# Fitting a minibinder to a phosphate ABC transporter substrate-binding protein

A methionine followed by two prolines marks this site on the phosphate ABC transporter substrate-binding protein of Sterolibacterium sp. It lies in a loop beside a helix bearing alanines, a valine and a phenylalanine, with arginines around the edges. All structures and outcomes here are computed predictions, untested at the bench.

Target sequence: MNNHHMKHFRARLALLALLGGLGLSGQVQAEEPIVLVATSRNVPLAQLTARQVADLFLGQSLGELKLRPIDSSDETLRERFYQRVAGLSANRARAVWARLVFATRQMPPLEMSPEEAAQQLLTTGDAITYLYRDRLPKGTKVLLVLP

Starting binder: DDDDMDEIIRELGLDDEDEREFKRLYKMYRRYKASGDDDNDDRDYYMYKLLQFLRTPAPKKGLPDFDDAIFKLLEQ

Predicted starting complex, target first:
């Protein structure tokens, strides 16, 4: 057994972890854009919790509320949304839906570009989606803010 | 890839490029489904992508029971 080599190996791994941590910490992530969960103006609802939003986008009922969720084709936005409301990656959320489709024949939310999703908020009375704050059109209602 | 796949291709009126992409996604889905082990994030990924590809509005020729046709295809 060569304990001398194991000591050097452990020291090198600790140094690499320290240098990697310092390098990552040197990158300021001060400004991830704020994501808003929004719906059509006439929806009779003031707010939702993150849990309620996650349930809706992952195929669970919110009682008699009949909102139509719309997923984003912008993968970065989608990743941020699912991470914040459910602690899931976008692909994990897709896997949830893949299993739900076979079990129940429910269809997942349609995917749209952020621009198309924003238009749904303006032109229908039942859409709910997520958008960066600077892309939310006037005349919509914010239900949840995701920092 | 049987009568259900050909029916979907015909009813949607897919052009050559879209038919090629549909067949690619279906082949990948079947490959991972047949492995039987899942786990399998790849099966779920290709199933999801195939489903959303078939639901894209641009080639909407409404089969009256389009969702049922998709489910028949995915269950094979």
């Amino acid at each position: 057994m060569n304990n001398h080599h194991m000591k050097h190996f452990r020291a090198r791994l600790a140094l690499l972890a320290l240098l990697g941590g310092l390098g990552l910490s040197g990158q300021v992530q001060a400004e991830e854009p704020i994501v808003l969960v929004a719906t059509s103006r006439n929806v009779p609802l003031a707010q939702l919790t993150a849990r309620q939003v996650a349930d809706l986008f992952l195929g669970q009922s919110l009682g008699e509320l009949k909102l139509r969720p719309i997923d984003s084709s912008d993968e970065t936005l989608r990743e941020r949304f699912y991470q914040r409301v459910a602690g899931l990656s976008a692909n994990r959320a897709r896997a949830v839906w893949a299993r739900l489709v076979f079990a129940t024949r429910q269809m997942p939310p349609l995917e749209m570009s952020p621009e198309e999703a924003a238009q749904q908020l303006l032109t229908t009375g039942d859409a709910i989606t997520y958008l960066y704050r600077d892309r939310l059109p006037k005349g919509t209602k914010v239900l949840l803010v995701l920092p | 890839d049987d009568d259900d796949m050909d029916e979907i291709i015909r009813e949607l009126g897919l052009d050559d490029e879209d038919e090629r992409e549909f067949k690619r996604l279906y082949k990948m889905y079947r490959r991972y489904k047949a492995s039987g082990d899942d786990d399998n994030d790849d099966r779920d990924y290709y199933m999801y992508k195939l489903l959303q590809f078939l639901r894209t509005p641009a080639p909407k020729k409404g089969l009256p029971d389009f969702d049922d046709a998709i489910f028949k295809l995915l269950e094979q």

The binder has 76 residues, and every higher number below belongs to the target. Binder helix 3 runs from the target helix (A95, A98, F102) to the target loop (M107 to E111), while helix 4 meets V101, F102, R105 and M107. Each trial mutates the template, the best binder so far, and is judged against it.

## 1. R55Q and F71Y

R55, in helix 3, lies against target M107 and L110 and hydrogen-bonds to the P108 backbone. F71, in helix 4, touches V101, R105 and M107. Mutating both leaves predicted binding about level, and the template stays.

Q55 reproduces the arginine's contacts, suggesting that a positive charge is dispensable here. Y71 retains only R105, while binder Q52 gains a hydrogen bond to the E111 backbone.

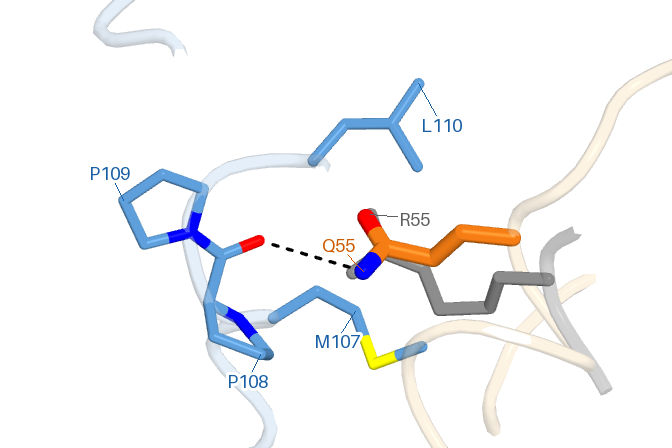
R55Q beside target M107 to L110, with the old side chain gray, the new one orange and target residues blue. In every panel, a dashed line is a polar contact in that particular model; only those that persist from model to model count as bonds in the text.

## 2. R55L and L74Y

R55 holds the target loop, and L74, in helix 4, rests against F102. The double mutant is a poorer predicted binder and is dropped.

It cannot be placed reliably on the target. Leucine forfeits side-chain hydrogen bonding and tyrosine may crowd F102, but either could be responsible.

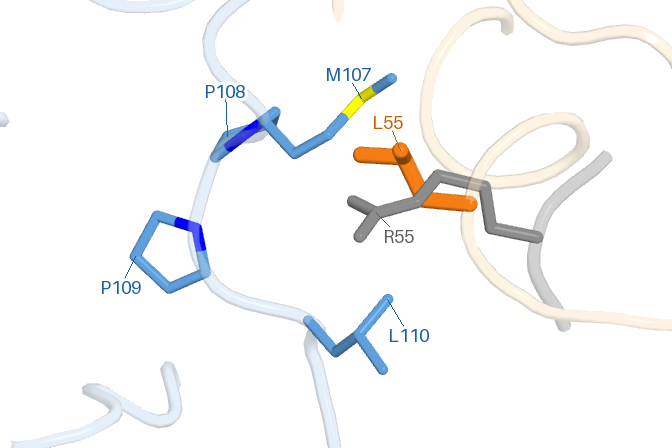
R55L with target M107, P108, P109 and L110.

## 3. D44A and D68G

D44, in helix 3, sits against target A95 and A98, and D68, in helix 4, forms a salt bridge with R105. Expected affinity hardly moves, so neither mutation is kept.

A44 reaches only A95, and G68 has no lasting contact. The D68 salt bridge appears expendable, perhaps because water competes well for charges at the rim.

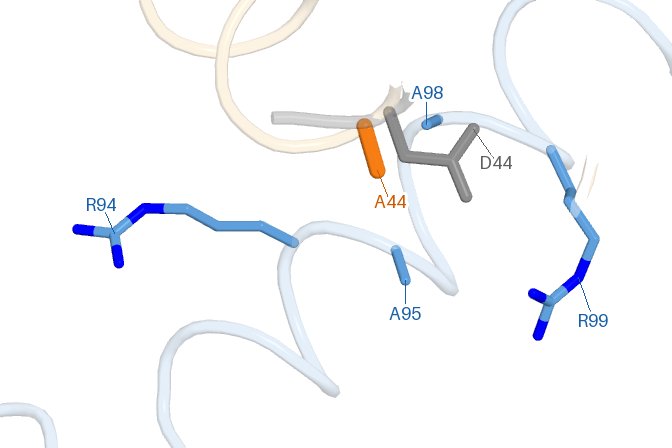
D44A with target R94, A95, A98 and R99.

## 4. N40T and M47E

Both positions are in helix 3, where N40 makes no consistent contact and M47 covers target A98 and F102. The pair is predicted to diminish binding and is discarded.

No dependable arrangement emerges. A charged carboxylate against two nonpolar residues is the likelier problem, although N40T is not tested separately.

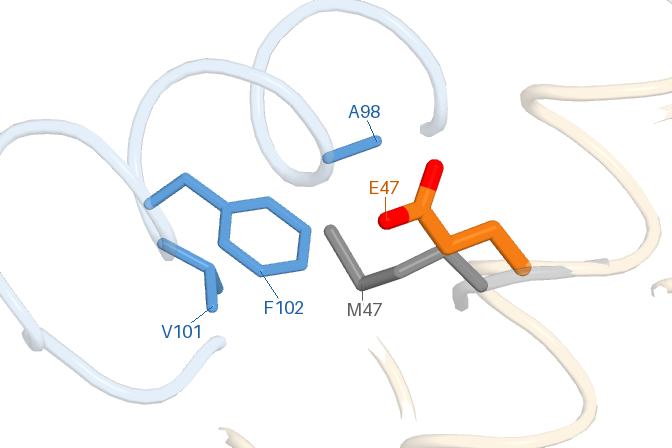
M47E with target A98, V101 and F102.

## 5. Q52K and F71Y

Q52, in helix 3, hydrogen-bonds to the target's P109 backbone and leans on E111, while F71 touches V101, R105 and M107. This combination is computed to be unfavorable, and the template stands.

The binding geometry is uncertain. Since F71Y is tolerated in trial 1, suspicion falls on Q52K: lysine may be a poor substitute for an amide along the loop backbone, even with a glutamate nearby.

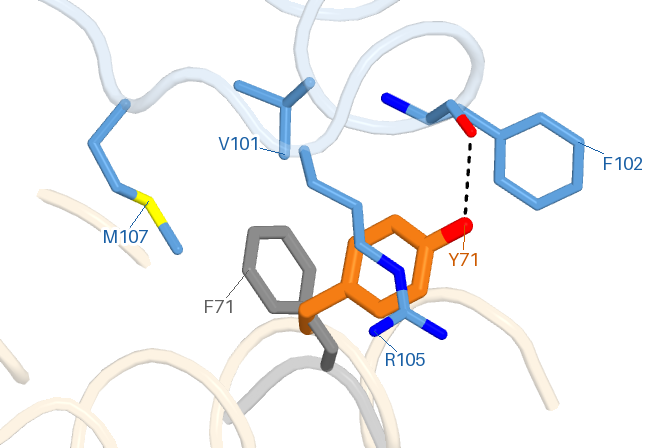
F71Y with target V101, F102, R105 and M107.

## 6. Y45N and F71L

Y45, in helix 3, only grazes target N91, whereas F71 spans V101, R105 and M107. The mutations are computed to be roughly neutral and are not adopted.

N45 settles against N91, and L71 touches V101, F102 and M107. Position 71 seems able to serve this hydrophobic patch without an aromatic ring.

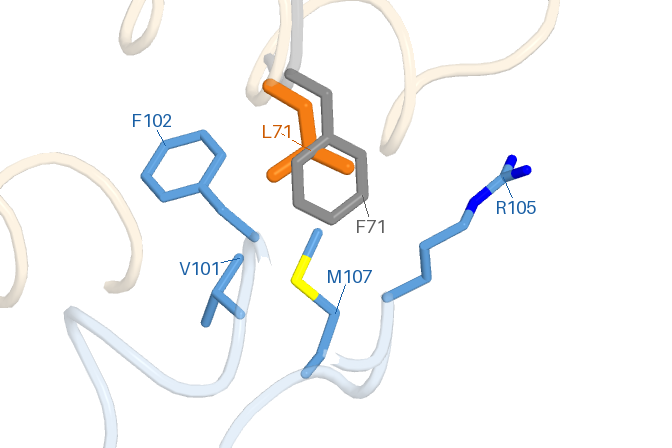
F71L with target V101, F102, R105 and M107.

## 7. Y29I and R55W

Y29, in helix 2, brushes target F102, and R55 lies along M107, P108 and L110. The changes are expected to reduce affinity and are set aside.

The model finds no trustworthy placement. A rigid indole may fit the loop less well than a flexible chain, though losing Y29 could also matter.

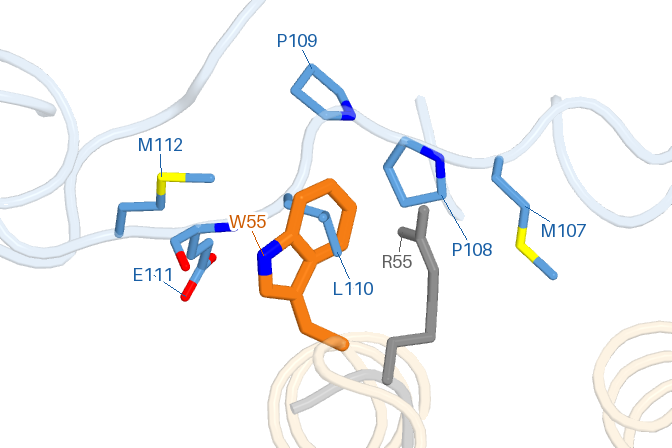
R55W, with the variant laid onto the earlier design's pose, beside target M107 to M112.

## 8. M47V and F71L

M47 contacts target A98 and F102, and F71 contacts V101, R105 and M107. Together the mutations are predicted to boost binding, and this design becomes the template.

V47 keeps both partners, and L71 adds F102 to those of phenylalanine. Elsewhere, binder D39 forms a salt bridge with R99, and Q52 bonds to the E111 backbone. Smaller hydrophobic side chains may let both helices seat better. F71L brings no gain alongside Y45N in trial 6, so valine or the combination may matter.

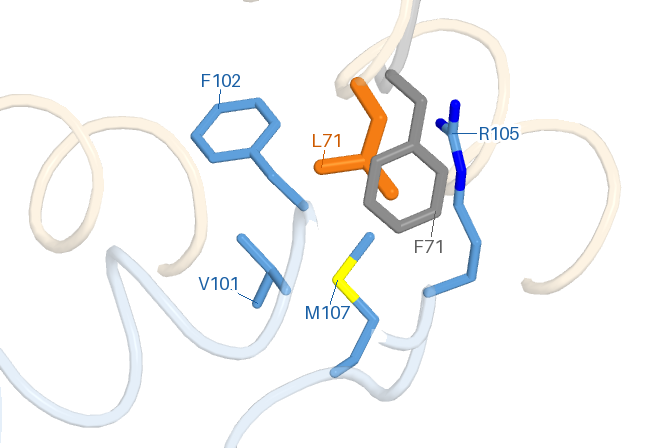
F71L with target V101, F102, R105 and M107.

## 9. M28K and R55M

M28, in helix 2, has no regular target partner, while R55 touches M107 and L110 and bonds to the P108 backbone. The result is a poorer predicted binder, which is not retained.

K28 stays clear of the target. M55 lies against M107, P108 and L110 without the hydrogen bond. Binder Y45 gains R94, but L71 loses M107, and the D39–R99 and E75–R105 salt bridges disappear. This trial alone cannot tell which mutation is responsible.

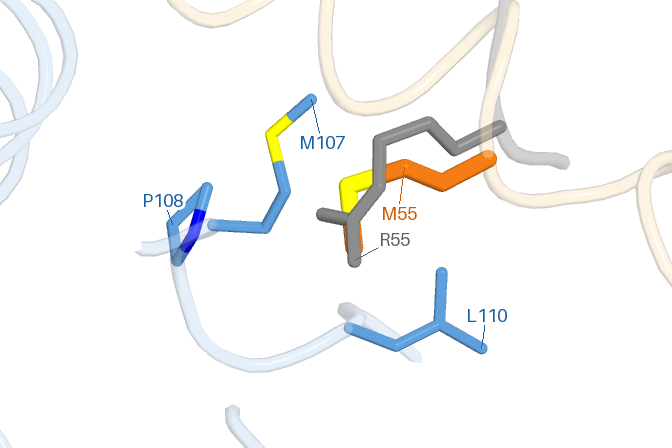
R55M with target M107, P108 and L110.

## 10. Y29D and N40R

Y29 lightly touches target F102, and N40 skims R99. Predicted binding diminishes sharply, so the template is unchanged.

The complex has no reliable geometry. Both mutations look chemically mismatched, placing an acid near a phenyl ring and one arginine near another, but their effects cannot be separated.

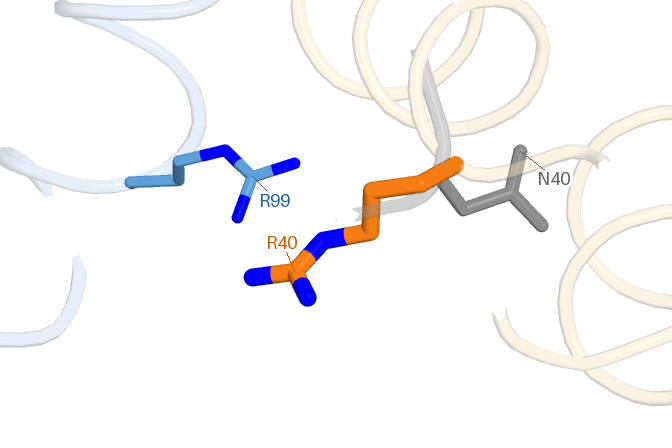
N40R with target R99.

## 11. P59H and D65N

Neither P59, in helix 3, nor D65, in a binder loop, has a persistent target contact. Replacing them is expected to enhance affinity greatly, and both mutations enter the template.

H59 reaches L110, extending the interface along the target loop, while N65 makes no regular contact. Removing proline may also steady the helix, though D65N could contribute. The gain comes despite losing the Q52 bond to the E111 backbone and the D68–R105 salt bridge.

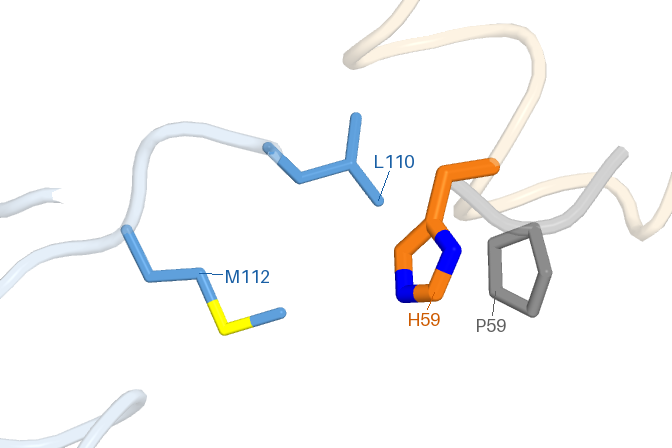
P59H with target L110 and M112.

## 12. L51M and L71K

L51, in helix 3, nestles against target V101, M107 and P108, and L71 against V101, R105 and M107. The pair is computed to be strongly unfavorable and is rejected.

M51 preserves its contacts. K71 still touches V101 and M107 and hydrogen-bonds to the backbone of V101 and T104, but the E75–R105 salt bridge goes. Those new bonds probably fail to repay the cost of putting a positive charge in a greasy patch beside R105, although L51M may share the blame.

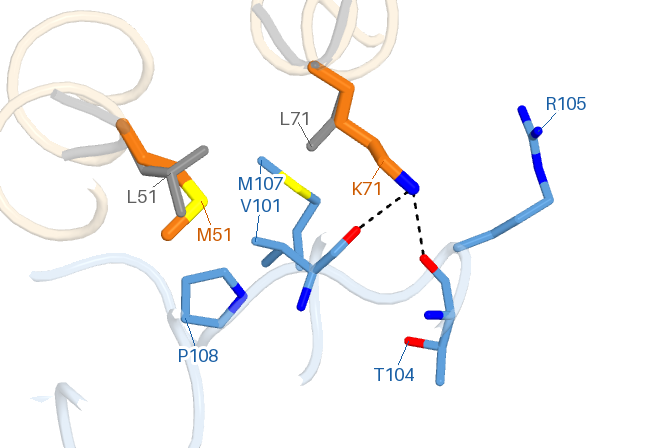
L71K and L51M with target V101, T104, R105, M107 and P108.

## 13. D4M and L51V

D4, in helix 1, does not engage the target, whereas L51 meets V101, M107 and P108. The variant is a comparable predicted binder, and the template remains.

M4 is likewise unengaged, and V51 reaches only P108. L71 loses V101 and E75 loses F102, but binder Y29 picks up F102 and I70 picks up M107, which may compensate.

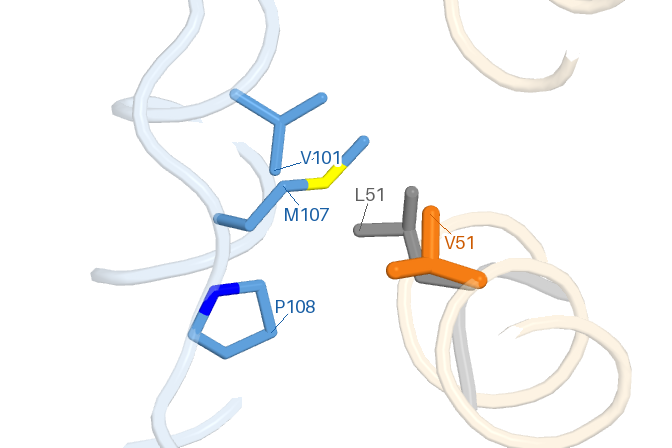
L51V with target V101, M107 and P108.

## 14. L51F and R55Y

L51 and R55, a helical turn apart, share target M107 and between them cover V101, P108 and L110. Two aromatics here are expected to reduce affinity severely, and neither is kept.

Both lose P108, including the backbone hydrogen bond from position 55. Binder Y48 also loses E111 and L71 loses M107, although the D68–R105 salt bridge returns. The rings may be too bulky together to follow the loop.

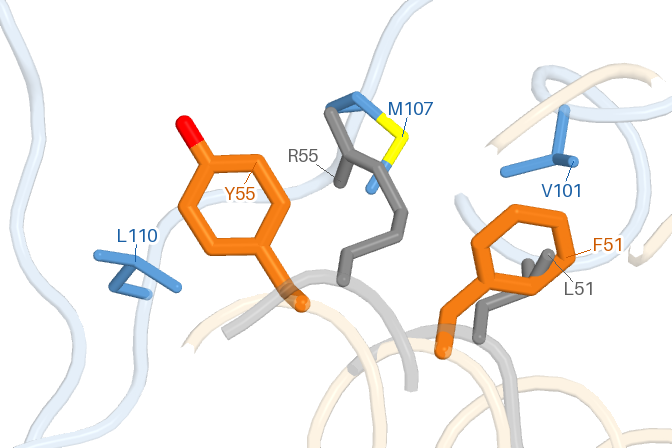
R55Y and L51F, with the old binder laid onto the new pose, beside target V101, M107 and L110.

## 15. D1M and Q76E

D1 and Q76 are the binder's termini, and neither holds the target. Predicted binding is essentially unaffected, and the template carries on.

The new residues also make no stable contacts, as suits positions outside the interface.

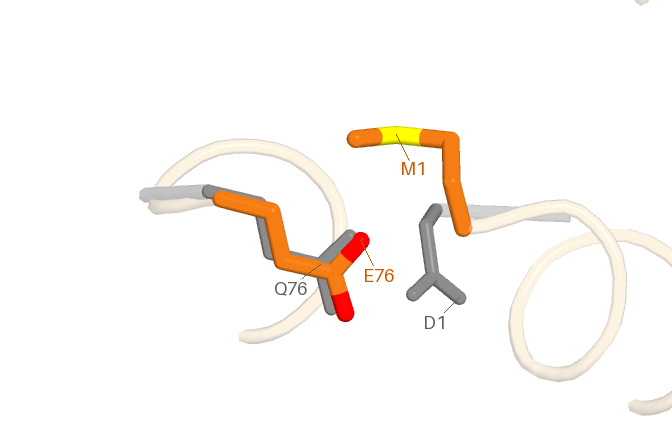
D1M and Q76E, with no target residue close enough to be drawn.

## 16. D39N and L51I

D39, in a binder loop, has only a glancing contact with target R99, while L51 touches V101, M107 and P108. Expected affinity is about the same, so both mutations are left behind.

N39 remains marginal, and I51 keeps all three partners. Neighboring contacts shift much as in trial 13, and Y48 loses E111. Position 51 seems to accept several branched aliphatic shapes.

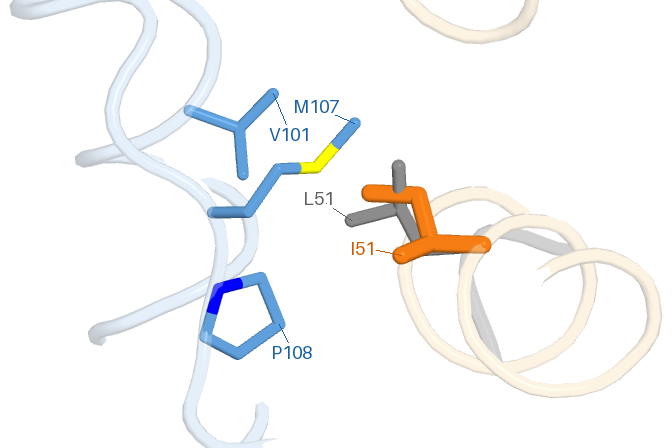
L51I with target V101, M107 and P108.

## 17. R31K and R55M

R31, in helix 2, has no sustained target contact, and R55 lies against M107 and L110 while bonding to the P108 backbone. This design is a better predicted binder, and both mutations are adopted.

K31 stays out of the interface, and M55 makes nonpolar contact with M107, P108 and L110. Q52 regains its bond to the E111 backbone, and binder I70 meets M107. Methionine has the same partners in trial 9, with the opposite outcome, so its own contacts do not explain the difference. The accompanying mutation, or the newer template with H59 and N65, may decide it.

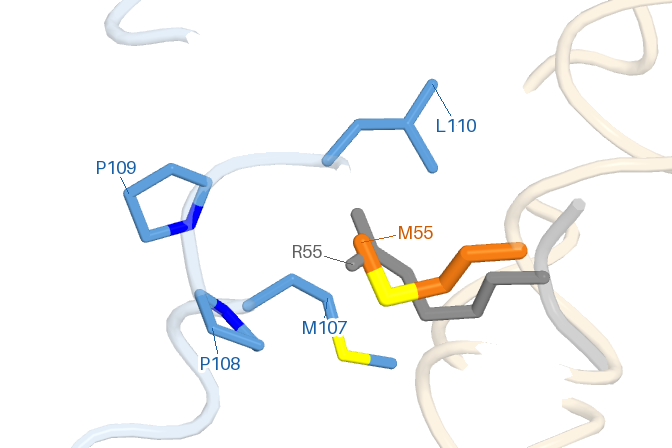
R55M with target M107, P108, P109 and L110.

## What the target wants

The best design comes from trial 17 and carries R31K, M47V, R55M, P59H, D65N and F71L. It is a far better predicted binder than the start, with a confidently modelled interface.

Final binder: DDDDMDEIIRELGLDDEDEREFKRLYKMYRKYKASGDDDNDDRDYYVYKLLQFLMTPAHKKGLPNFDDAILKLLEQ

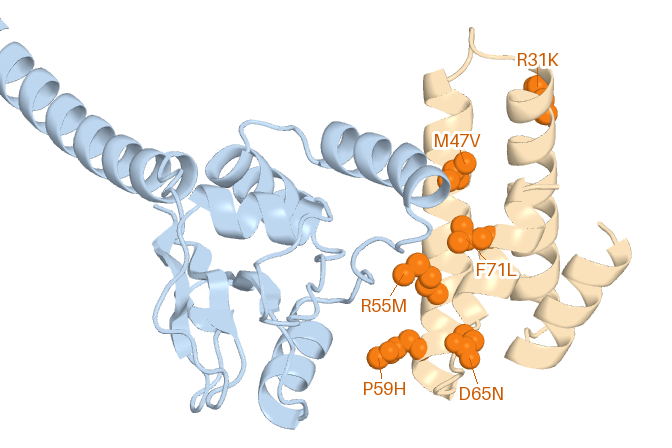
The whole final complex, with the target pale blue, the binder pale orange and side chains that differ from the start as orange spheres.

The predictions favor moderately sized hydrophobic side chains at the center. Binder V47 covers target A98 and F102, a branched aliphatic residue at 51 faces V101, M107 and P108, and L71 meets V101, R105 and M107. I70 and L74 complete the cover of M107 and F102.

Along the target loop, they favor a flexible, unbranched residue at 55, with methionine's value depending on context, and a design in which H59 reaches L110 and M112. Q52 hydrogen-bonds to the P109 and E111 backbone. Y48, never mutated here, bonds to R78 and E111 and lies against R94, W97 and P108. At the rim, D44 and E75 pair with R99 and R105, although individual salt bridges often seem dispensable.

The predictions disfavor designs with a charge at 47 or 71, lysine at 52, aromatics at 55, or an acid at 29 combined with arginine at 40. Each warning comes from paired mutations, so it is firmer for the combination than for either residue alone.